User: The target is the bacterial flagellar secretion chaperone FliS.

Target sequence: MYTNKSKNLQKYKLTEESSFIVKDKSAVISAILIELKRSMNIVVEKIESTKEWKPSDEDIKLKNTHFTKALTAIYSLQVSLNFDEGGNIALKLFQLYEYCRQQLIKGYSKKVVSGIKKAVEAIVSISEAWQIGVKNAKTA

Starting binder: MRILELRNRARRRYLSLPDDADEDERAFAAVAYLFFDLYYRFYREYGGDDFDRLFTDEEIEVFERFPQ

A model of the two together, with the target as the first chain:
């Protein structure tokens, strides 16, 4: 007899199946990068606003919700990498995503936004380069 | 080995959550497990001496506590 807990865990492990089901994998990666940028910016904003006197429960919840969403996006990006075909570029992207995870956790834990902001800049650069590459492949 | 212990502890935490657990708590427990599982799978496939050092004590502490 199947358990509901096994089904729930499976929804977080669907990265490869989601990529196979989604017919445009490059669009999925673009969407994840955009959502990662958005969630990291919300975390930055809420770290600053929840350091103030009497932070609202809503702001604390938004900070924590988007911290989790950002981590989940980073995980999805890292597992999407193909090291066999991507070689050195895949390794460099994995290391960049490692940097983002480390800065996000450190900034969350220490309530310091400067490292998260640098991670956002890196994600913006990757997102722009990714979109240029997608357009070129589709117009070839 | 430490990465296997972390991965198994995170898995048990996720699976032990009641069906009506807070969705943010469930999502965070899942992503903590998924990150430890990712590095455990790298250890299994490539055999590395350094996987216990890929997470700092601070990162482990953050993953093992629900955000407040």
């Amino acid at each position: 007899m199947y358990t509901n807990k096994s089904k729930n865990l499976q929804k977080y492990k669907l990265t490869e199946e989601s990529s196979f089901i989604v017919k445009d994998k490059s669009a999925v990666i673009s969407a994840i990068l955009i959502e990662l940028k958005r969630s990291m910016n919300i975390v930055v904003e809420k770290i600053e606003s929840t350091k103030e006197w009497k932070p609202s429960d809503e702001d604390i919840k938004l900070k924590n919700t988007h911290f989790t969403k950002a981590l989940t996006a980073i995980y999805s990006l890292q597992v999407s990498l193909n090291f066999d075909e991507g070689g050195n570029i895949a390794l460099k992207l994995f290391q960049l995503y490692e940097y983002c995870r480390q800065q996000l956790i450190k900034g969350y834990s220490k309530k310091v936004v400067s490292g998260i902001k640098k991670a956002v800049e890196a994600i913006v650069s990757i997102s722009e380069a990714w979109q240029i590459g997608v357009k070129n492949a589709k117009t070839a | 080995m430490r990465i296997l212990e972390l991965r198994n502890r995170a898995r048990r935490r996720y699976l032990s959550l009641p069906d009506d657990a807070d969705e943010d708590e469930r999502a965070f427990a899942a992503v903590a497990y998924l990150f430890f599982d990712l590095y455990y799978r790298f250890y299994r496939e490539y055999g590395g001496d350094d996987f216990d050092r890929l997470f700092t004590d601070e990162e482990i502490e953050v993953f093992e506590r629900f955000p407040q």

All structures and binding outcomes discussed here are computed predictions, not measurements. How does the binder fare with p.Leu17Gln/p.Arg26Lys?

Expert: This candidate is predicted to be neutral, so the starting design remains the baseline. Binder loop residue 17 loses its backbone hydrogen bond to target Lys5, and position 26 in helix 2 stops grazing target Tyr12. Binder Tyr14 and Leu15 also lose hydrogen bonds to target Leu9 and Lys5, respectively, which suggests that this patch tolerates some loosening.

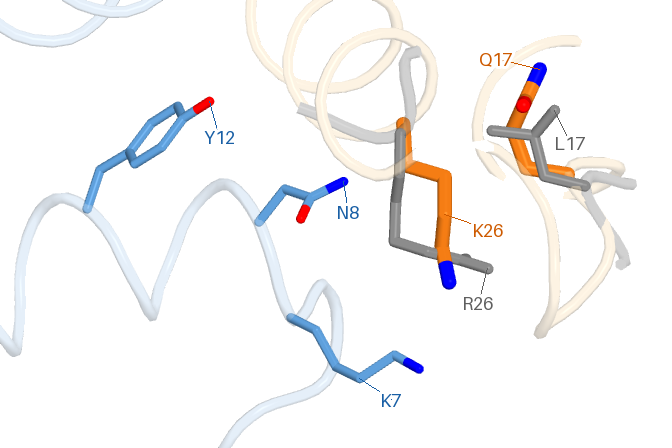
The p.Leu17Gln/p.Arg26Lys edits near target Lys7, Asn8 and Tyr12, with old side chains gray, new ones orange and target residues blue. Dashes in these pictures mark polar contacts in a single prediction; only those that persist from model to model count as bonds in the text.

User: What about p.Leu54Phe/p.Pro67Val?

Expert: The calculation strongly disfavors it. In the baseline, these loop residues touch different parts of the target: Leu54 brushes Arg101, and Pro67 rests against Asn64. The candidate cannot be placed reliably on the target, so its contacts offer no explanation, and neither edit can be singled out.

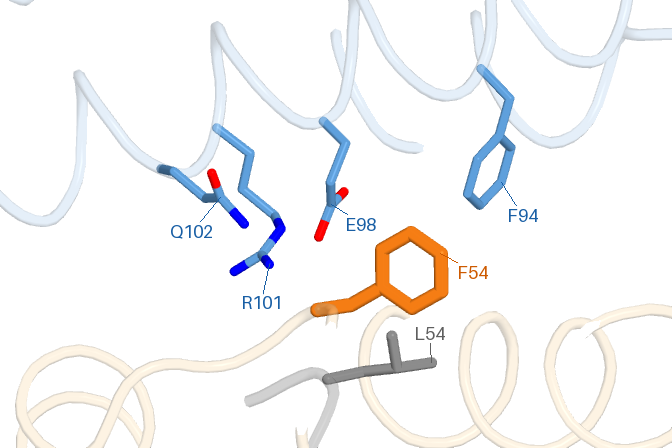
The p.Leu54Phe edit with target Phe94, Glu98, Arg101 and Gln102.

User: What does p.Phe42Trp do?

Expert: It is predicted to be highly deleterious. Binder Phe42, in helix 2, sits against target Phe83 and Phe94, whereas the tryptophan version has no dependable binding mode. The larger indole may not fit this aromatic cluster.

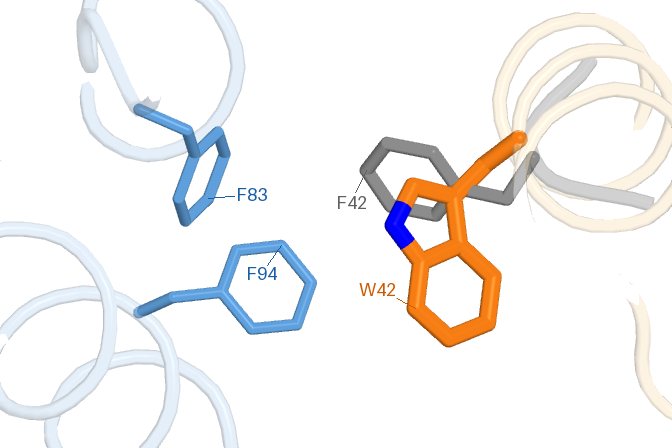
The p.Phe42Trp variant laid onto the baseline pose, beside target Phe83 and Phe94.

User: And p.Leu38Phe?

Expert: This edit is predicted to be beneficial, and the candidate becomes the baseline. Binder Leu38, in helix 2, touches target Tyr75 and Val79. Phenylalanine keeps both and also reaches target Gln78 and Phe94, so its broad ring plausibly fills this largely hydrophobic patch more fully. Elsewhere, binder Phe66 settles against target Asn64, Phe67 and Tyr108, while binder Pro67 leaves Asn64.

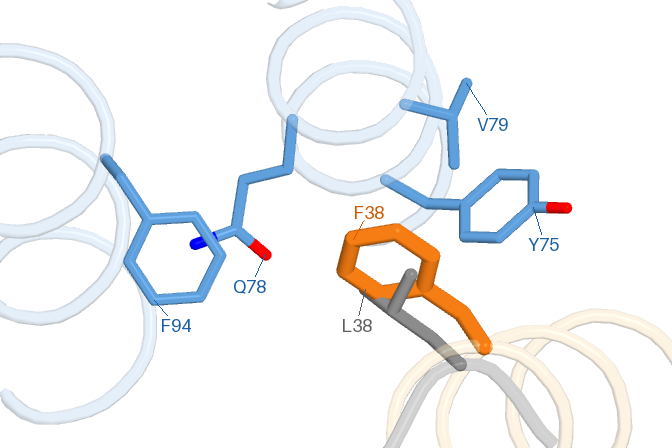
The p.Leu38Phe edit among target Tyr75, Gln78, Val79 and Phe94.

User: How does p.Phe42Leu/p.Glu58Leu compare with that baseline?

Expert: It is heavily disfavored by the calculation. Binder Phe42 lies against target Phe83, while Glu58 in helix 4 hydrogen-bonds to target Ser109 and touches Lys110. No convincing complex emerges with the edits. Leucine supplies neither an aromatic face nor a side-chain hydrogen bond, so either loss could matter.

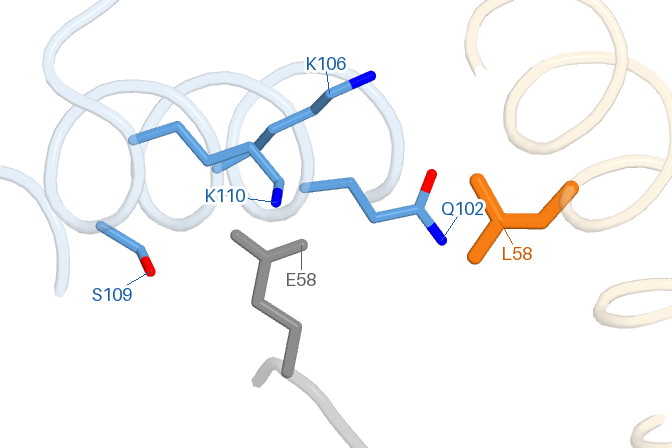
The p.Glu58Leu edit laid onto the baseline pose, with target Gln102, Lys106, Ser109 and Lys110.

User: What happens with p.Asp22Asn?

Expert: It is predicted to be deleterious. Asp22, in a binder loop, forms a salt bridge with target Lys61, while asparagine makes no lasting contact. The two side chains are similar in size, which points to the lost charge as the likely cause.

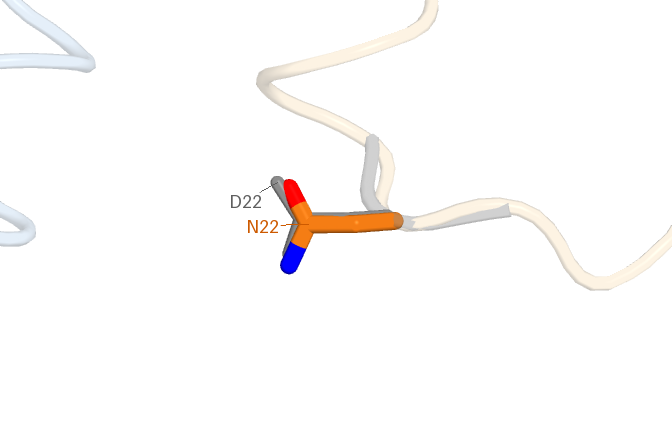
The p.Asp22Asn edit, with the old binder laid onto the new pose and no target residue close enough to draw.

User: How about p.Val31Asn/p.Leu54Tyr?

Expert: The calculation disfavors this pair by a wide margin. Binder Val31, in helix 2, nestles against target Leu71 and Thr72, and the backbone of binder Leu54 now hydrogen-bonds to target Arg101. The candidate's placement is uncertain. Burying a polar amide at position 31 could be costly, though the tyrosine may contribute too.

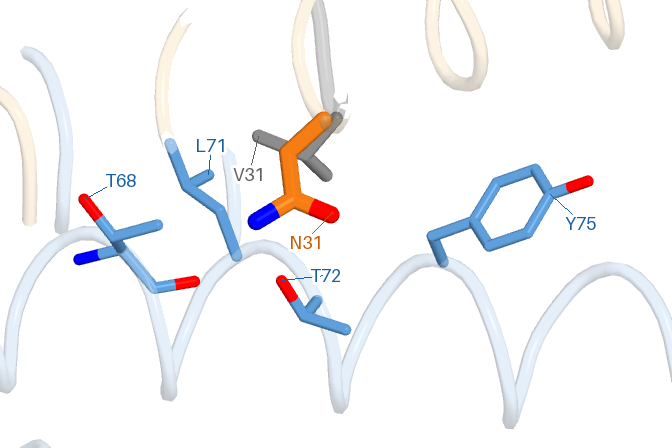
The p.Val31Asn edit laid onto the baseline pose, with target Thr68, Leu71, Thr72 and Tyr75.

User: What is the prediction for p.Val31Leu/p.Phe66Leu?

Expert: It is predicted to be strongly deleterious. Binder Leu31 keeps valine's partners and adds target Thr68, but Leu66 gives up the ring's contacts with target Asn64, Phe67 and Tyr108. Binder Phe63 replaces Phe28 against target Leu71, and binder Pro67 returns to Asn64. Lost aromatic packing, crowding at position 31, or both may be responsible.

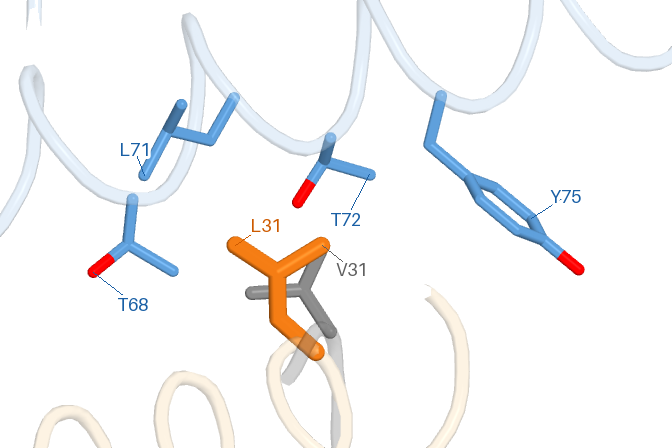
The p.Val31Leu edit beside target Thr68, Leu71, Thr72 and Tyr75.

User: And p.Tyr39Leu/p.Phe66Asn?

Expert: This candidate is strongly disfavored by the calculation. Binder Tyr39, in helix 2, hydrogen-bonds to target Gln78 and Glu98 and leans on Phe94, while binder Phe66 covers the patch around target Phe67. The model finds no reliable arrangement for the candidate. Removing both rings and the tyrosine hydroxyl probably undermines these sites, but the effects cannot be separated.

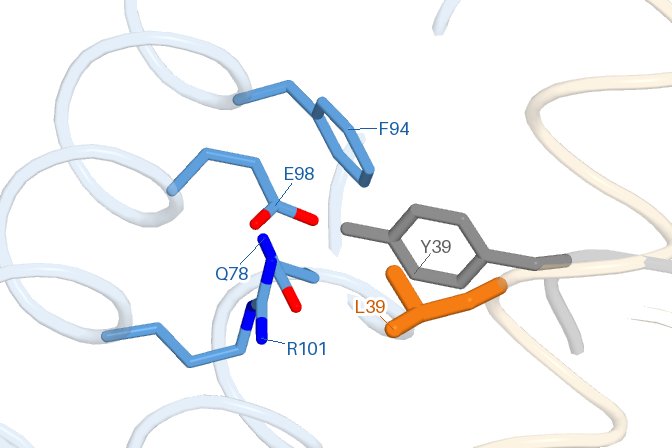
The p.Tyr39Leu edit with target Gln78, Phe94, Glu98 and Arg101.

User: What comes of p.Val31Trp/p.Phe66Val?

Expert: A large deleterious effect is predicted. The baseline's contacts, from position 31 to target Leu71 and Thr72 and from position 66 to target Asn64, Phe67 and Tyr108, give way to a poorly defined complex. Tryptophan may be too bulky for the first site, and valine too short for the second.

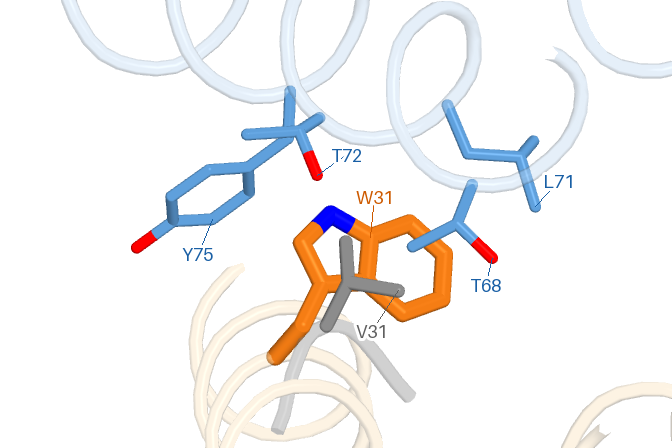
The p.Val31Trp edit near target Thr68, Leu71, Thr72 and Tyr75.

User: How does p.Phe35Ala fare?

Expert: The calculation disfavors it. Binder Phe35, in helix 2, spans target Leu71, Ile74, Tyr75 and Arg101, whereas alanine reaches only Tyr75 and probably leaves a gap. New contacts from binder Tyr39 to target Gln78 and from binder Val62 to target Ser109 apparently do not compensate.

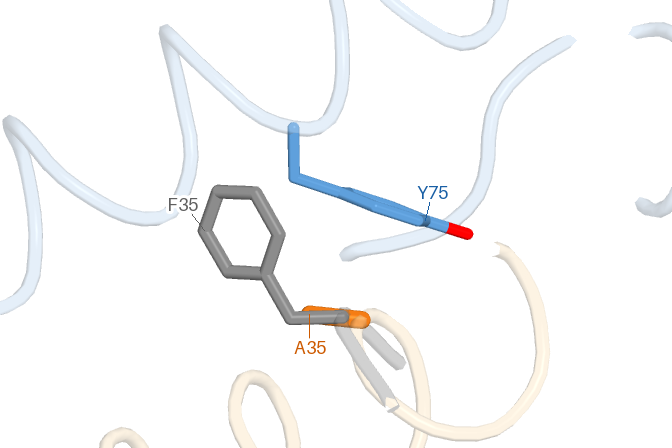
The p.Phe35Ala edit beside target Tyr75, with the old binder laid onto the new pose.

User: What about p.Asp24Asn/p.Phe35Met?

Expert: The calculation favors this candidate, and both edits enter the baseline. In helix 2, binder Asp24 forms a salt bridge with target Lys61 and a hydrogen bond with Thr65. Asn24 instead hydrogen-bonds to target Thr68 and the backbone of Asn64. Binder Met35 loses target Ile74 but retains Leu71, Tyr75 and Arg101, so a long, flexible hydrophobic chain seems to fill space that alanine cannot. The salt bridge from binder Asp22 to target Lys61 also disappears, so it appears dispensable in this setting. Neither edit can be credited alone.

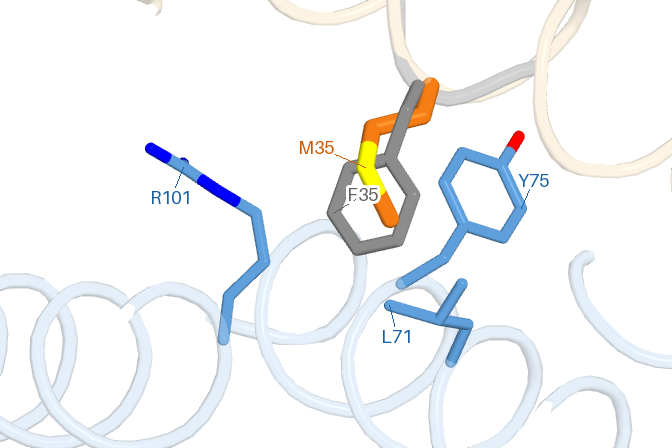
The p.Phe35Met edit near target Leu71, Tyr75 and Arg101, with the old binder laid onto the new pose.

User: What does p.Thr56Ser do?

Expert: It is predicted to be neutral and is not kept. Neither side chain at this loop position engages the target consistently. Binder Arg41 gains a salt bridge with target Glu16, and binder Tyr46 meets target Phe83, without a clear computed advantage.

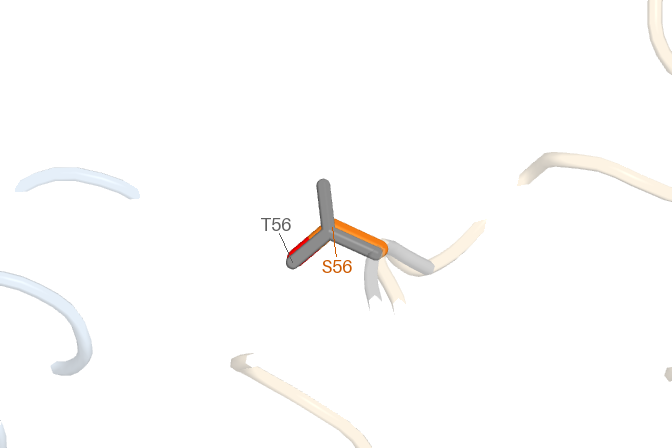
The p.Thr56Ser edit, with no target residue near enough to draw.

User: And p.Ala32Val/p.Phe38Leu?

Expert: The calculation is indifferent to this pair, so the baseline stands. Position 32 in helix 2 has no stable target partner either way. Binder Leu38 holds target Tyr75, Gln78 and Val79 but loses Phe94, which binder Tyr39 picks up, and binder Glu58 slips off target Lys110. Tyr39 or the new valine may offset the smaller side chain, so phenylalanine's earlier advantage seems to depend on context.

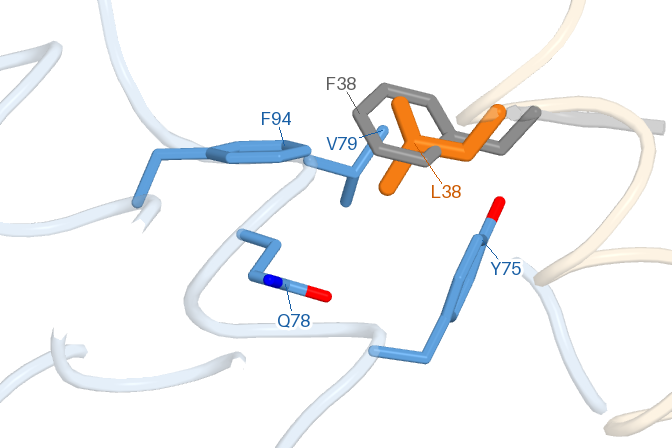
The p.Phe38Leu edit among target Tyr75, Gln78, Val79 and Phe94.

User: How does p.Glu45Leu compare?

Expert: The prediction is neutral, and the edit is not carried forward. Neither glutamate nor leucine at this helix 2 position makes a lasting target contact, so the added hydrophobic surface presumably goes unused. Binder Tyr39 again gains contact with target Phe94.

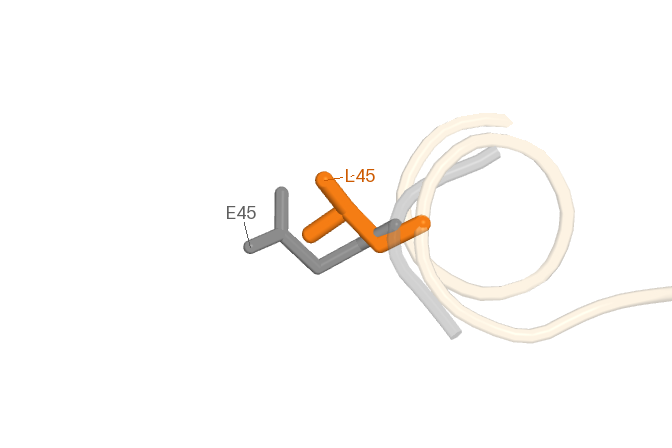
The p.Glu45Leu edit, with no target residue within drawing range.

User: What happens with p.Glu23Tyr/p.Leu34Arg?

Expert: This helix 2 pair is predicted to be deleterious. Position 23 has no persistent partner before or after. Binder Leu34 fits among target Leu9, Tyr12, Lys13 and Tyr75, but arginine retains only Tyr75. Binder Tyr14 also loses its packing against target Leu9, and the backbones of binder Leu15 and Leu17 release target Lys5. A positive charge in a hydrophobic site beside Lys13 is a plausible cause, although that edit is not isolated.

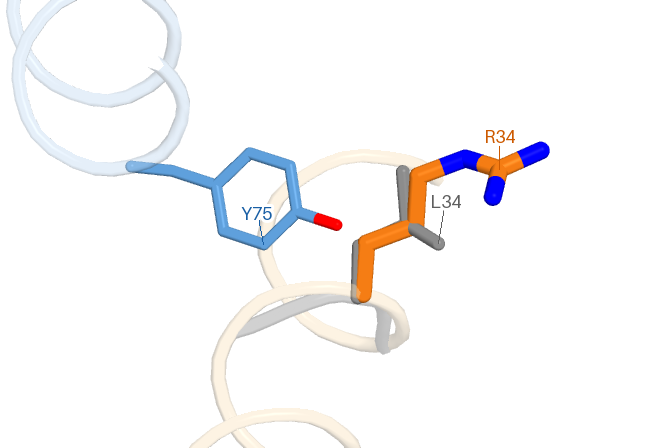
The p.Leu34Arg edit beside target Tyr75, with the old binder laid onto the new pose.

User: What about p.Arg53Asp/p.Leu54Ala?

Expert: It is predicted to be beneficial and becomes the baseline. Position 53, in helix 3, has no regular target contact in either form. Binder Leu54 only skims target Arg101 in the preceding baseline, whereas Ala54 hydrogen-bonds to it through the backbone. Binder Phe28 gains target Thr68 and binder Tyr39 gains target Phe94, though binder Arg41 approaches the like-charged target Lys13 and binder Glu58 loses packing against target Lys110. A smaller side chain may let the loop settle, or the charge reversal may help indirectly.

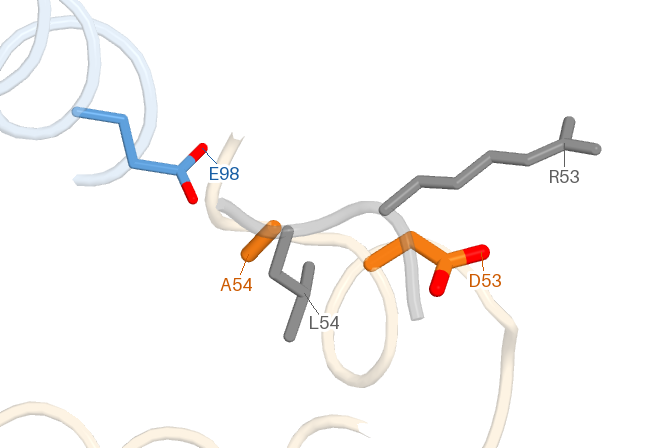
The p.Arg53Asp/p.Leu54Ala edits with target Glu98.

User: Which design is best overall?

Expert: The one carrying p.Asp24Asn/p.Phe35Met/p.Leu38Phe/p.Arg53Asp/p.Leu54Ala. The calculation strongly favors it over the start and models its interface with confidence.

Final sequence: MRILELRNRARRRYLSLPDDADENERAFAAVAYLMFDFYYRFYREYGGDDFDDAFTDEEIEVFERFPQ

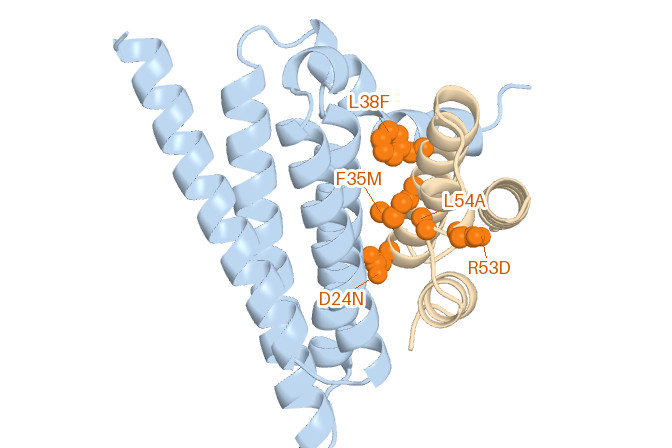
The final complex, with the target pale blue, the binder pale orange and side chains that differ from the start as orange spheres.

User: What does this target want from a binder?

Expert: The predictions favor a hydrophobic face on binder helix 2, sized to the target surface running from Leu71 and Tyr75 to Phe83 and Phe94. On the binder, that means compact Val31, nonpolar Leu34, a substantial side chain such as methionine at 35, phenylalanine or in some contexts leucine at 38, and phenylalanine at 42. Binder Tyr39 adds hydrogen bonds to target Gln78, Glu98 and Arg101.

Around that core, the favored design sets binder Phe66 against target Phe67 and Tyr108. Binder Asn24 hydrogen-bonds to target Asn64 and Thr68, and the Ala54 backbone to target Arg101. Binder Glu58 and Glu59 pair with target Lys110 and Arg101, respectively.

Single edits argue against tryptophan at binder position 42, alanine at 35, and neutralizing Asp22 while it pairs with target Lys61. With less certainty, because the edits come in pairs, the predictions also disfavor larger or polar residues at 31, arginine at 34, aromatics at 54, leucine at 42 or 58, and removing the rings at 39 or 66.